Q: An isoleucine on a strand of the target, octanoyltransferase from Actinobacillus pleuropneumoniae serotype 7, both pairs with the backbone of a 71-residue minibinder and lies against its aromatic rings.

The target sequence is: MNQLIVRQLGVQPYEEIWHQMQDFTDNRNENTADEIWLVQHPSVFTQGSAGKPEHLLNPTNIPVVQTDRGGQITYHGEGQQVMYVLIDIKRLKAQGKDVSVRDLVTALEQCVVKTLADYGIEGYPKPDAPGVYINGKKICSLGLRIRQGRSFHGLAFNVNMDLTPFRNINPCGYAGLEMTQLKDYIAESEAQCDLVSPKLVAHFYNILGYNAQQIINK

The starting binder is: MRVYQIIRDGEDLLVVEPDSNEEMDRFLEHVFDEHPNVDFVLNLGLNPKLIIKAVTQDELDEIEREARALR

Modelled complex:
């Protein structure tokens, strides 16, 4: 079965969802369908495996969580569409899909690029700076962990949020990285997570060649 | 390719720093295919890294030897 379950979770605490991803990944088997989790988080800084304390530049009242994903420090807040991808890559390869870990990274990048193109916006990934960019500004962050051939974590796409907290971190370790978001380029009424997330899911679904989808609201 | 082990939170980890994206992808697929029980994370960017946790130290040492041989 090449089914994709899409969970629409709304606003959820970061650590609770993170631990649920770990539990899902550790407990899934060959009969467990792949999943996408669509979520937003209350304000939180998350530190990846490449993160360093000096990349948090200023003290804030925003909690900081050390995580197990790839990458450096980033920020999540309401109005950012997070899409976690819980994919059994080993199973996809066994089904003859010729899907590699690199292909999953590319699918995360390209689902954002294609979503931006639906709005007439030209976005691009960079080989030396993970994420998706518009005119040198970062609109989407990504990070993954692979455990026993199974992915978790995913992408964070900036839609209609407060970007100010990003000023307190160096997300790629370089000063001067600027963040942007979808509402800077399209009407605010269209720059809404619930309008954007179906596009992200549709592009990801098609890129990886799923043939059945189920949408769940929890 | 630069290869070394570290200790983080009481666990031995293998760090692989490839010289190119092609070298990264080649070794990543090797590990994925030949070591199905490992846990790893990709740190992408200007200085890409693959950080690997294996079930046993013997397996981690084997992966290290494979990385050094892949020149």
């Amino acid at each position: 079965m090449n089914q994709l379950i899409v969970r629409q979770l709304g606003v959820q605490p970061y650590e609770e969802i993170w631990h649920q991803m770990q539990d899902f990944t550790d407990n899934r088997n060959e009969n467990t369908a792949d999943e996408i989790w669509l979520v937003q988080h209350p304000s939180v800084f998350t530190q990846g495996s490449a993160g360093k304390p000096e990349h948090l530049l200023n003290p804030t009242n925003i909690p900081v969580v050390q995580t197990d994903r790839g990458g450096q420090i980033t920020y999540h807040g309401e109005g950012q569409q997070v899409m976690y991808v819980l994919i059994d890559i080993k199973r996809l390869k066994a089904q003859g899909k010729d899907v590699s870990v690199r292909d999953l990274v590319t699918a995360l990048e390209q689902c954002v690029v294609k979503t931006l193109a639906d709005y007439g916006i030209e976005g691009y990934p960079k080989p030396d700076a993970p994420g998706v960019y518009i005119n040198g500004k970062k609109i989407c962050s990504l990070g993954l962990r692979i455990r026993q051939g199974r992915s978790f974590h995913g992408l964070a796409f900036n839609v209609n949020m407060d970007l100010t907290p990003f000023r307190n971190i160096n997300p790629c370790g370089y000063a001067g990285l600027e963040m942007t978001q979808l509402k800077d380029y399209i009407a605010e009424s269209e720059a809404q997570c619930d309008l954007v997330s179906p596009k992200l899911v549709a592009h990801f679904y098609n890129i990886l060649g799923y043939n059945a989808q189920q949408i769940i609201n929890k | 390719m630069r290869v070394y082990q570290i200790i983080r939170d009481g666990e031995d980890l293998l760090v692989v720093e490839p010289d190119s994206n092609e070298e990264m992808d080649r070794f990543l697929e090797h590990v994925f295919d030949e070591h199905p029980n490992v846990d790893f994370v990709l740190n992408l960017g200007l200085n890409p890294k693959l950080i690997i946790k294996a079930v046993t130290q013997d397996e981690l040492d084997e992966i290290e030897r494979e990385a050094r041989a892949l020149r």

How are edits to this binder judged?

A: Each trial is compared with the template, the best design so far. All structures and outcomes here are computed predictions, untested by experiment.

Q: What happens with Asn37 to His and Asp39 to Trp?

A: Computed binding goes down sharply. Asn37 only grazes target Gln148, but Asp39, on the binder's third strand, forms salt bridges with target Arg145 and Arg147. Losing that charge is a plausible cause, though the variant cannot be placed reliably.

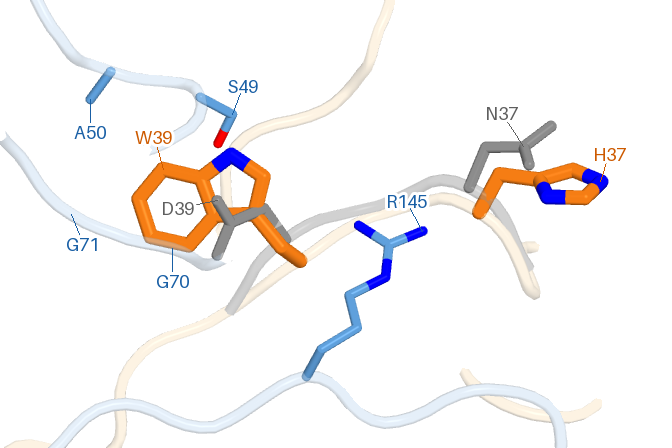
Asp39 to Trp and Asn37 to His near target Ser49 and Arg145, with the old binder laid onto the new pose, old side chains gray, new ones orange and target residues blue. Dashes in these pictures mark polar contacts in a single prediction; the text counts only contacts that most of the models share.

Q: And Asp25 to Trp with Phe32 to Tyr?

A: This pair in the first helix ranks slightly lower. Trp25 trades a salt bridge to target Arg102 for wider packing that includes target Val101 and Val105. Tyr32 hydrogen-bonds to the backbone of target Lys90 but loses touch with target Lys93 and Ile146. The gains may nearly offset the losses.

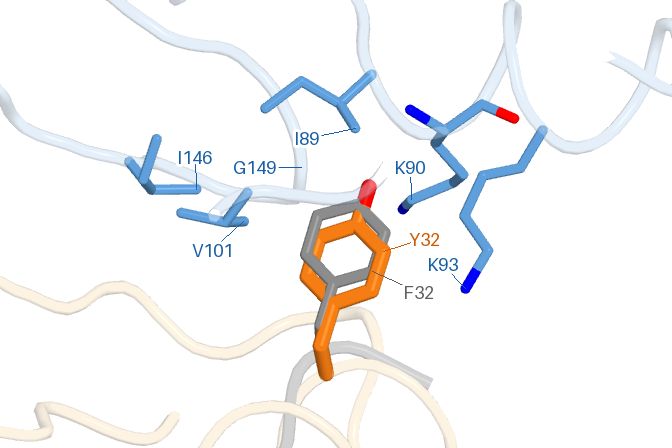
Phe32 to Tyr among target Ile89, Lys90, Lys93, Val101 and Ile146.

Q: What about Arg8 to Gln, Phe40 to Trp and Asn43 to His?

A: That is a far poorer predicted binder, with no dependable pose. In the template, Arg8 and Asn43 hydrogen-bond to target Ser49, while Phe40 pairs with target Ile146. Bulkier residues may crowd the binder's third strand, but no single edit can be blamed.

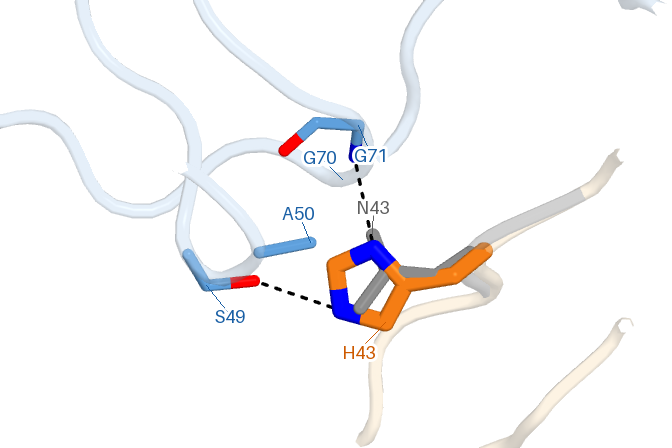
Asn43 to His beside target Ser49, Ala50, Gly70 and Gly71.

Q: How do Arg8 to Gln, Asp25 to Glu, Asp33 to Trp and Asn37 to Ser fare?

A: Together they are predicted to be deleterious. Gln8 lets go of target Ser49. Glu25 and Trp33 touch target Arg102 and Lys93 respectively, without the former salt bridges, and Ser37 stays peripheral. The missing polar links may account for the drop.

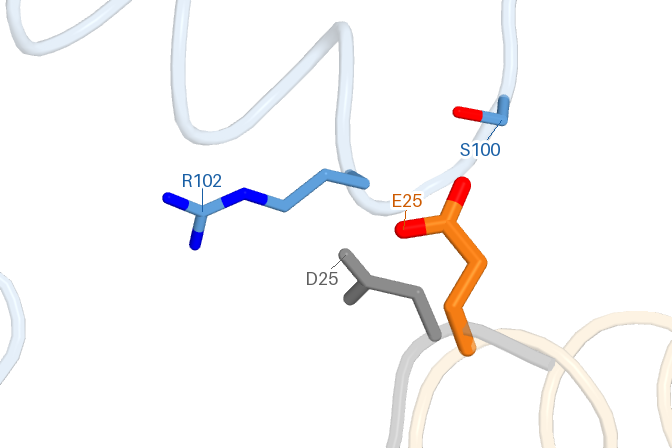
Asp25 to Glu near target Ser100 and Arg102.

Q: What of Asp25 to Glu, Phe40 to Ile and Leu42 to Tyr?

A: The variant ranks far lower. Glu25 again lacks the salt bridge, and Ile40 keeps its backbone hydrogen bond to target Ile146 but stops packing against it. Tyr42 reaches target Val105 as well as Val101, apparently too little to compensate.

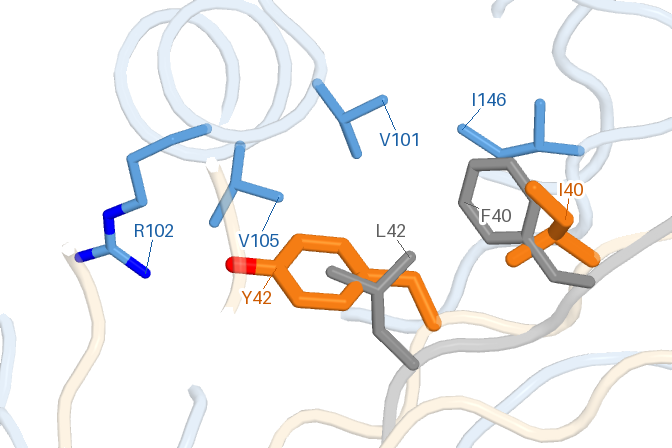
Leu42 to Tyr and Phe40 to Ile with target Val101, Val105 and Ile146.

Q: And Met24 to Asp, Phe32 to Val, Asp39 to His and Leu46 to Asn?

A: This is greatly inferior by the score, and its placement is uncertain. Met24 has no stable contact to lose, and Leu46 meets target Asp128. Valine probably underfills Phe32's pocket by target Ile89, Val101 and Ile146, while histidine removes the acid facing the target's arginines.

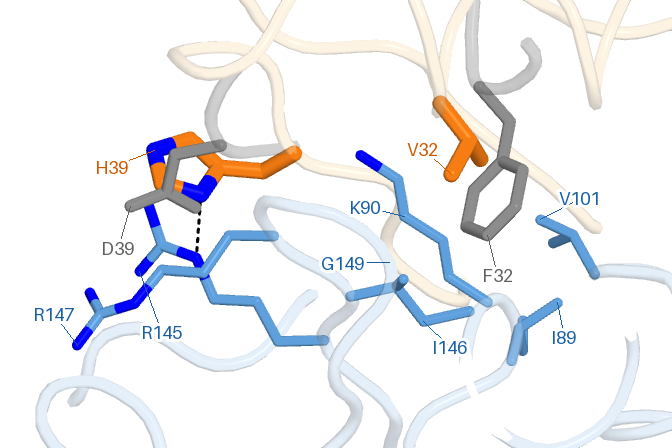
Phe32 to Val and Asp39 to His with target Ile89, Val101, Arg145 and Arg147.

Q: What comes of Leu28 to Ile, Glu34 to His, Pro36 to Asp and Leu46 to Pro?

A: Computed binding goes down slightly. Ile28 still touches target Val101, and His34 stays off the interface. In a binder loop, Asp36 gains a salt bridge to target Lys90, but binder Asp33 loses its own to target Lys93. Pro46 gives up a backbone hydrogen bond with target Asp128.

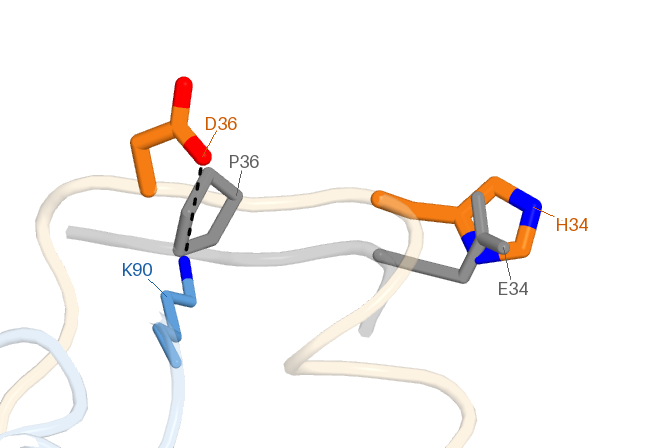
Pro36 to Asp and Glu34 to His near target Lys90.

Q: How about Asn37 to Leu, Leu42 to Phe and Leu44 to Tyr?

A: This is a better predicted binder and becomes the template. Where Leu42 meets only target Val101, Phe42 also reaches target Val105 and Leu144. In the following loop, position 44 shifts from target Pro130 to target Arg102 and Val105. Leu37 remains marginal. The rings plausibly cover this largely hydrophobic patch more fully, though no edit is isolated.

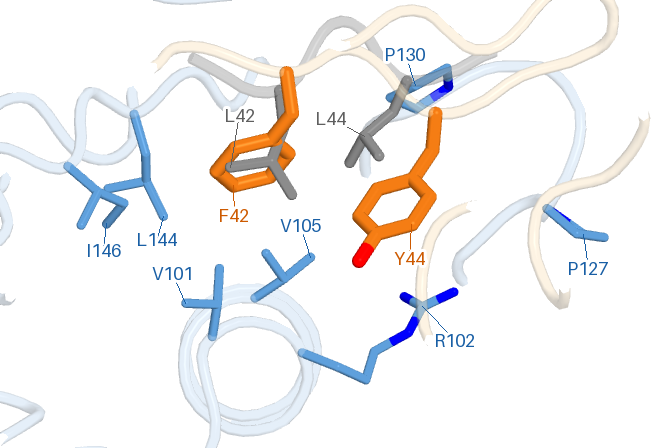
Leu42 to Phe and Leu44 to Tyr with target Val101, Arg102, Val105, Pro130 and Leu144.

Q: What do Arg8 to Lys, Leu28 to Ile, Val38 to Ala and Asn43 to Val do?

A: They are predicted to be neutral, so the template stays. Lys8 and Ile28 keep similar contacts, and Ala38 retains the backbone hydrogen bond to target Gln148, which needs no particular side chain. Val43 replaces a hydrogen bond to target Gly71 with packing.

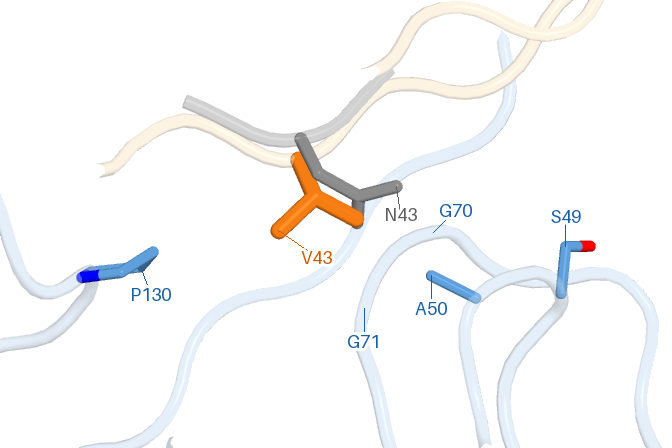
Asn43 to Val near target Ser49, Ala50 and Gly71.

Q: And Leu46 to Pro with Val55 to Gln?

A: The design ranks slightly higher, and both loop edits carry forward. Proline rests against target Asp128 as leucine does, and Gln55 newly brushes target Gln148. These contacts do not clearly explain the small gain.

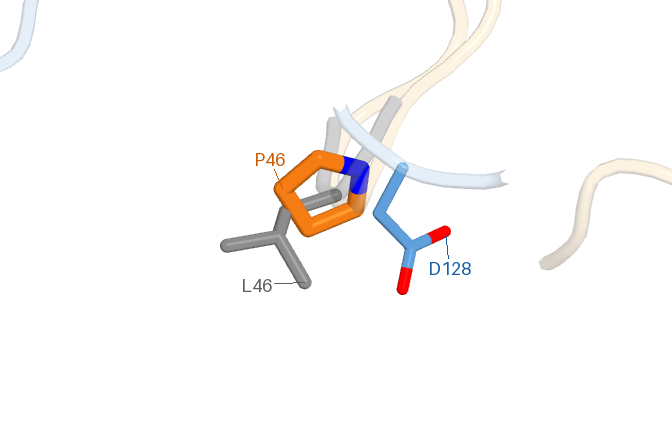
Leu46 to Pro beside target Asp128.

Q: What about Glu29 to Tyr, Phe32 to Tyr and Tyr44 to Glu?

A: Computed binding falls steeply, and no trustworthy pose emerges. The edits remove the acid that pairs with target Lys93 and the ring lying on target Arg102 and Val105. Tyr32 appears earlier with only a slight penalty, so the other edits, or the combination, seem likelier causes.

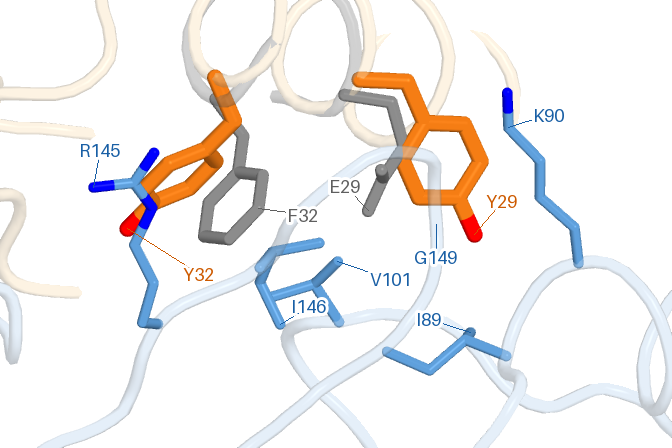
Phe32 to Tyr and Glu29 to Tyr near target Ile89, Lys90 and Val101, with the old binder laid onto the new pose.

Q: How do Glu23 to Gln, Leu28 to Ile, Val38 to Thr and Leu70 to Phe compare?

A: They are predicted to be beneficial, and all enter the template. The contacts leave the reason unclear. Binder positions 23 and 70 have no lasting target contact, Ile28 stays on target Val101, and Thr38 keeps the backbone bond to target Gln148. Binder Asp33 even loses its salt bridge.

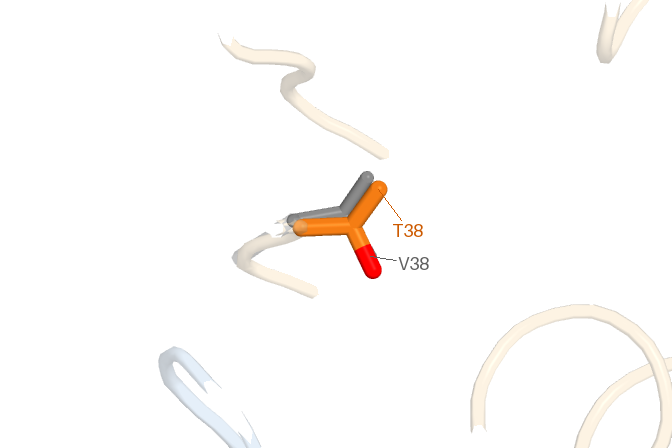
Val38 to Thr, with no target residue close enough to draw.

Q: What happens with Asp39 to Glu and Asn43 to Thr?

A: Computed binding is essentially unchanged, and neither is kept. The longer acid still bridges target Arg145 and Arg147, suggesting that charge matters more than length here. Thr43 drops the hydrogen bond to target Ser49 but keeps the one to target Gly71.

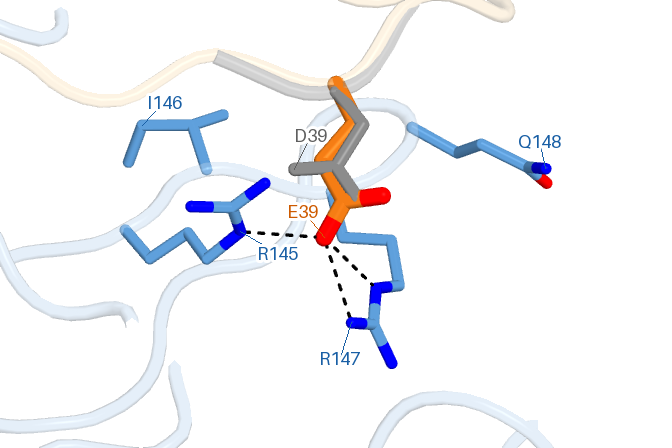
Asp39 to Glu with target Arg145 and Arg147.

Q: And Ile6 to Glu, Gln23 to Glu, Thr38 to Val and Val41 to Tyr?

A: This ranks about level, leaving the template in place. Binder positions 6 and 23 lie off the interface, Val38 keeps its backbone bond, and Tyr41 covers much the same surface as valine, including target Ser49 and Arg145. Reverting positions 23 and 38 without net cost hints that neither is essential.

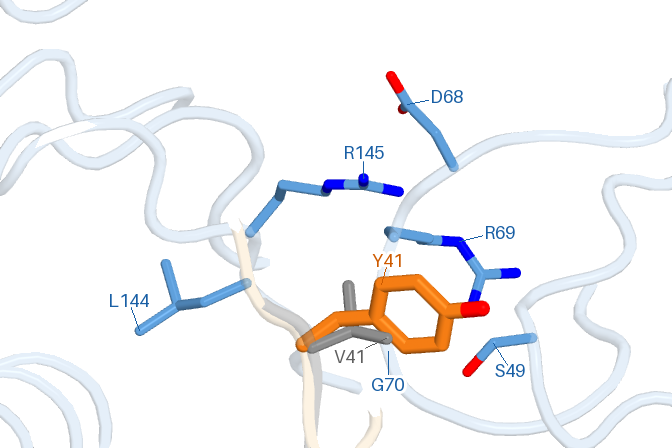
Val41 to Tyr among target Ser49, Arg69, Gly70 and Arg145.

Q: What of Phe40 to Tyr, Val41 to Tyr and Tyr44 to Phe?

A: It is a poorer predicted binder. All three positions keep their partners, and Tyr41 adds a hydrogen bond to target Ser49, but binder Phe32 loses contact with target Ile146. A hydroxyl at position 40 might disturb that nonpolar cluster, though the contacts don't settle it.

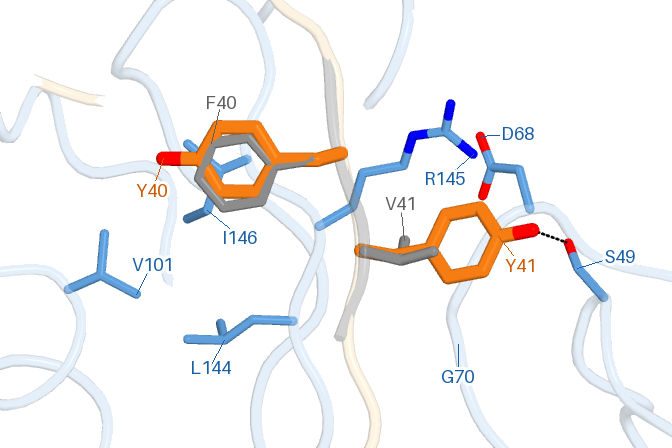
Val41 to Tyr and Phe40 to Tyr with target Ser49, Val101, Arg145 and Ile146.

Q: How about Phe40 to Asp and Phe42 to Leu?

A: The pair is far inferior by the score. Asp40 keeps the backbone bond to target Ile146 without the packing. Leu42 touches that isoleucine instead of target Val101, Val105 and Leu144, and binder Ile28 and Phe32 also lose contacts. Removing both rings and adding a charge probably disrupts the hydrophobic centre.

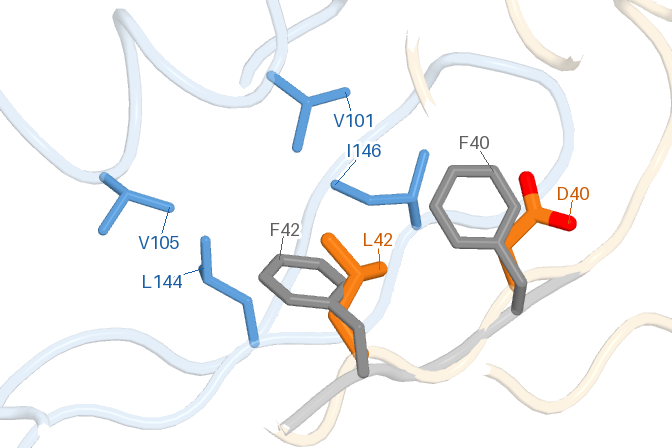
Phe42 to Leu and Phe40 to Asp with target Val101, Val105, Leu144 and Ile146.

Q: Which design ranks highest overall?

A: The template carrying Gln23, Ile28, Leu37, Thr38, Phe42, Tyr44, Pro46, Gln55 and Phe70. It is a far better predicted binder than the start, with a confidently modelled interface.

Its sequence is: MRVYQIIRDGEDLLVVEPDSNEQMDRFIEHVFDEHPLTDFVFNYGPNPKLIIKAQTQDELDEIEREARAFR

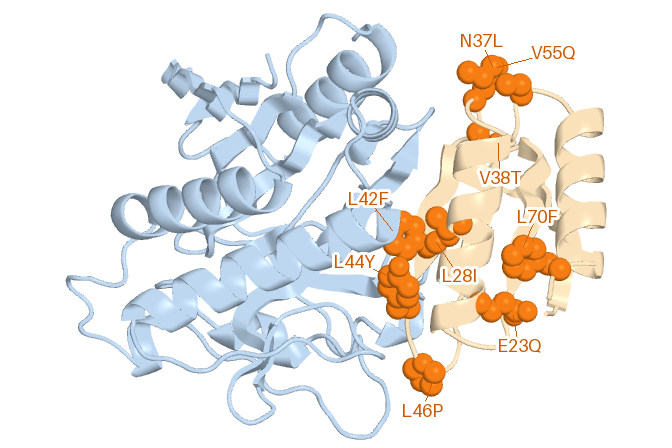
The final complex, with the target pale blue, the binder pale orange and side chains that differ from the start as orange spheres.

Q: So what does this target want from a binder?

A: The predictions favor a binder backbone that pairs with target Ile146 and Gln148, surrounded by hydrophobic side chains. That means phenylalanine at binder positions 32, 40 and 42, an aliphatic residue at 28 and tyrosine at 44, together covering target Ile89, Val101, Val105, Leu144 and Ile146. Around this centre they favor acids: binder Asp25 facing target Arg102, Glu29 facing target Lys93, and Asp or Glu at 39 facing target Arg145 and Arg147. Binder positions 38, 41 and 43 tolerate some variety.

Because the edits come in groups, advice on single positions is inferred. Still, the predictions argue against shrinking the central rings, placing charge at binder positions 40 or 44, or removing the acid at 39.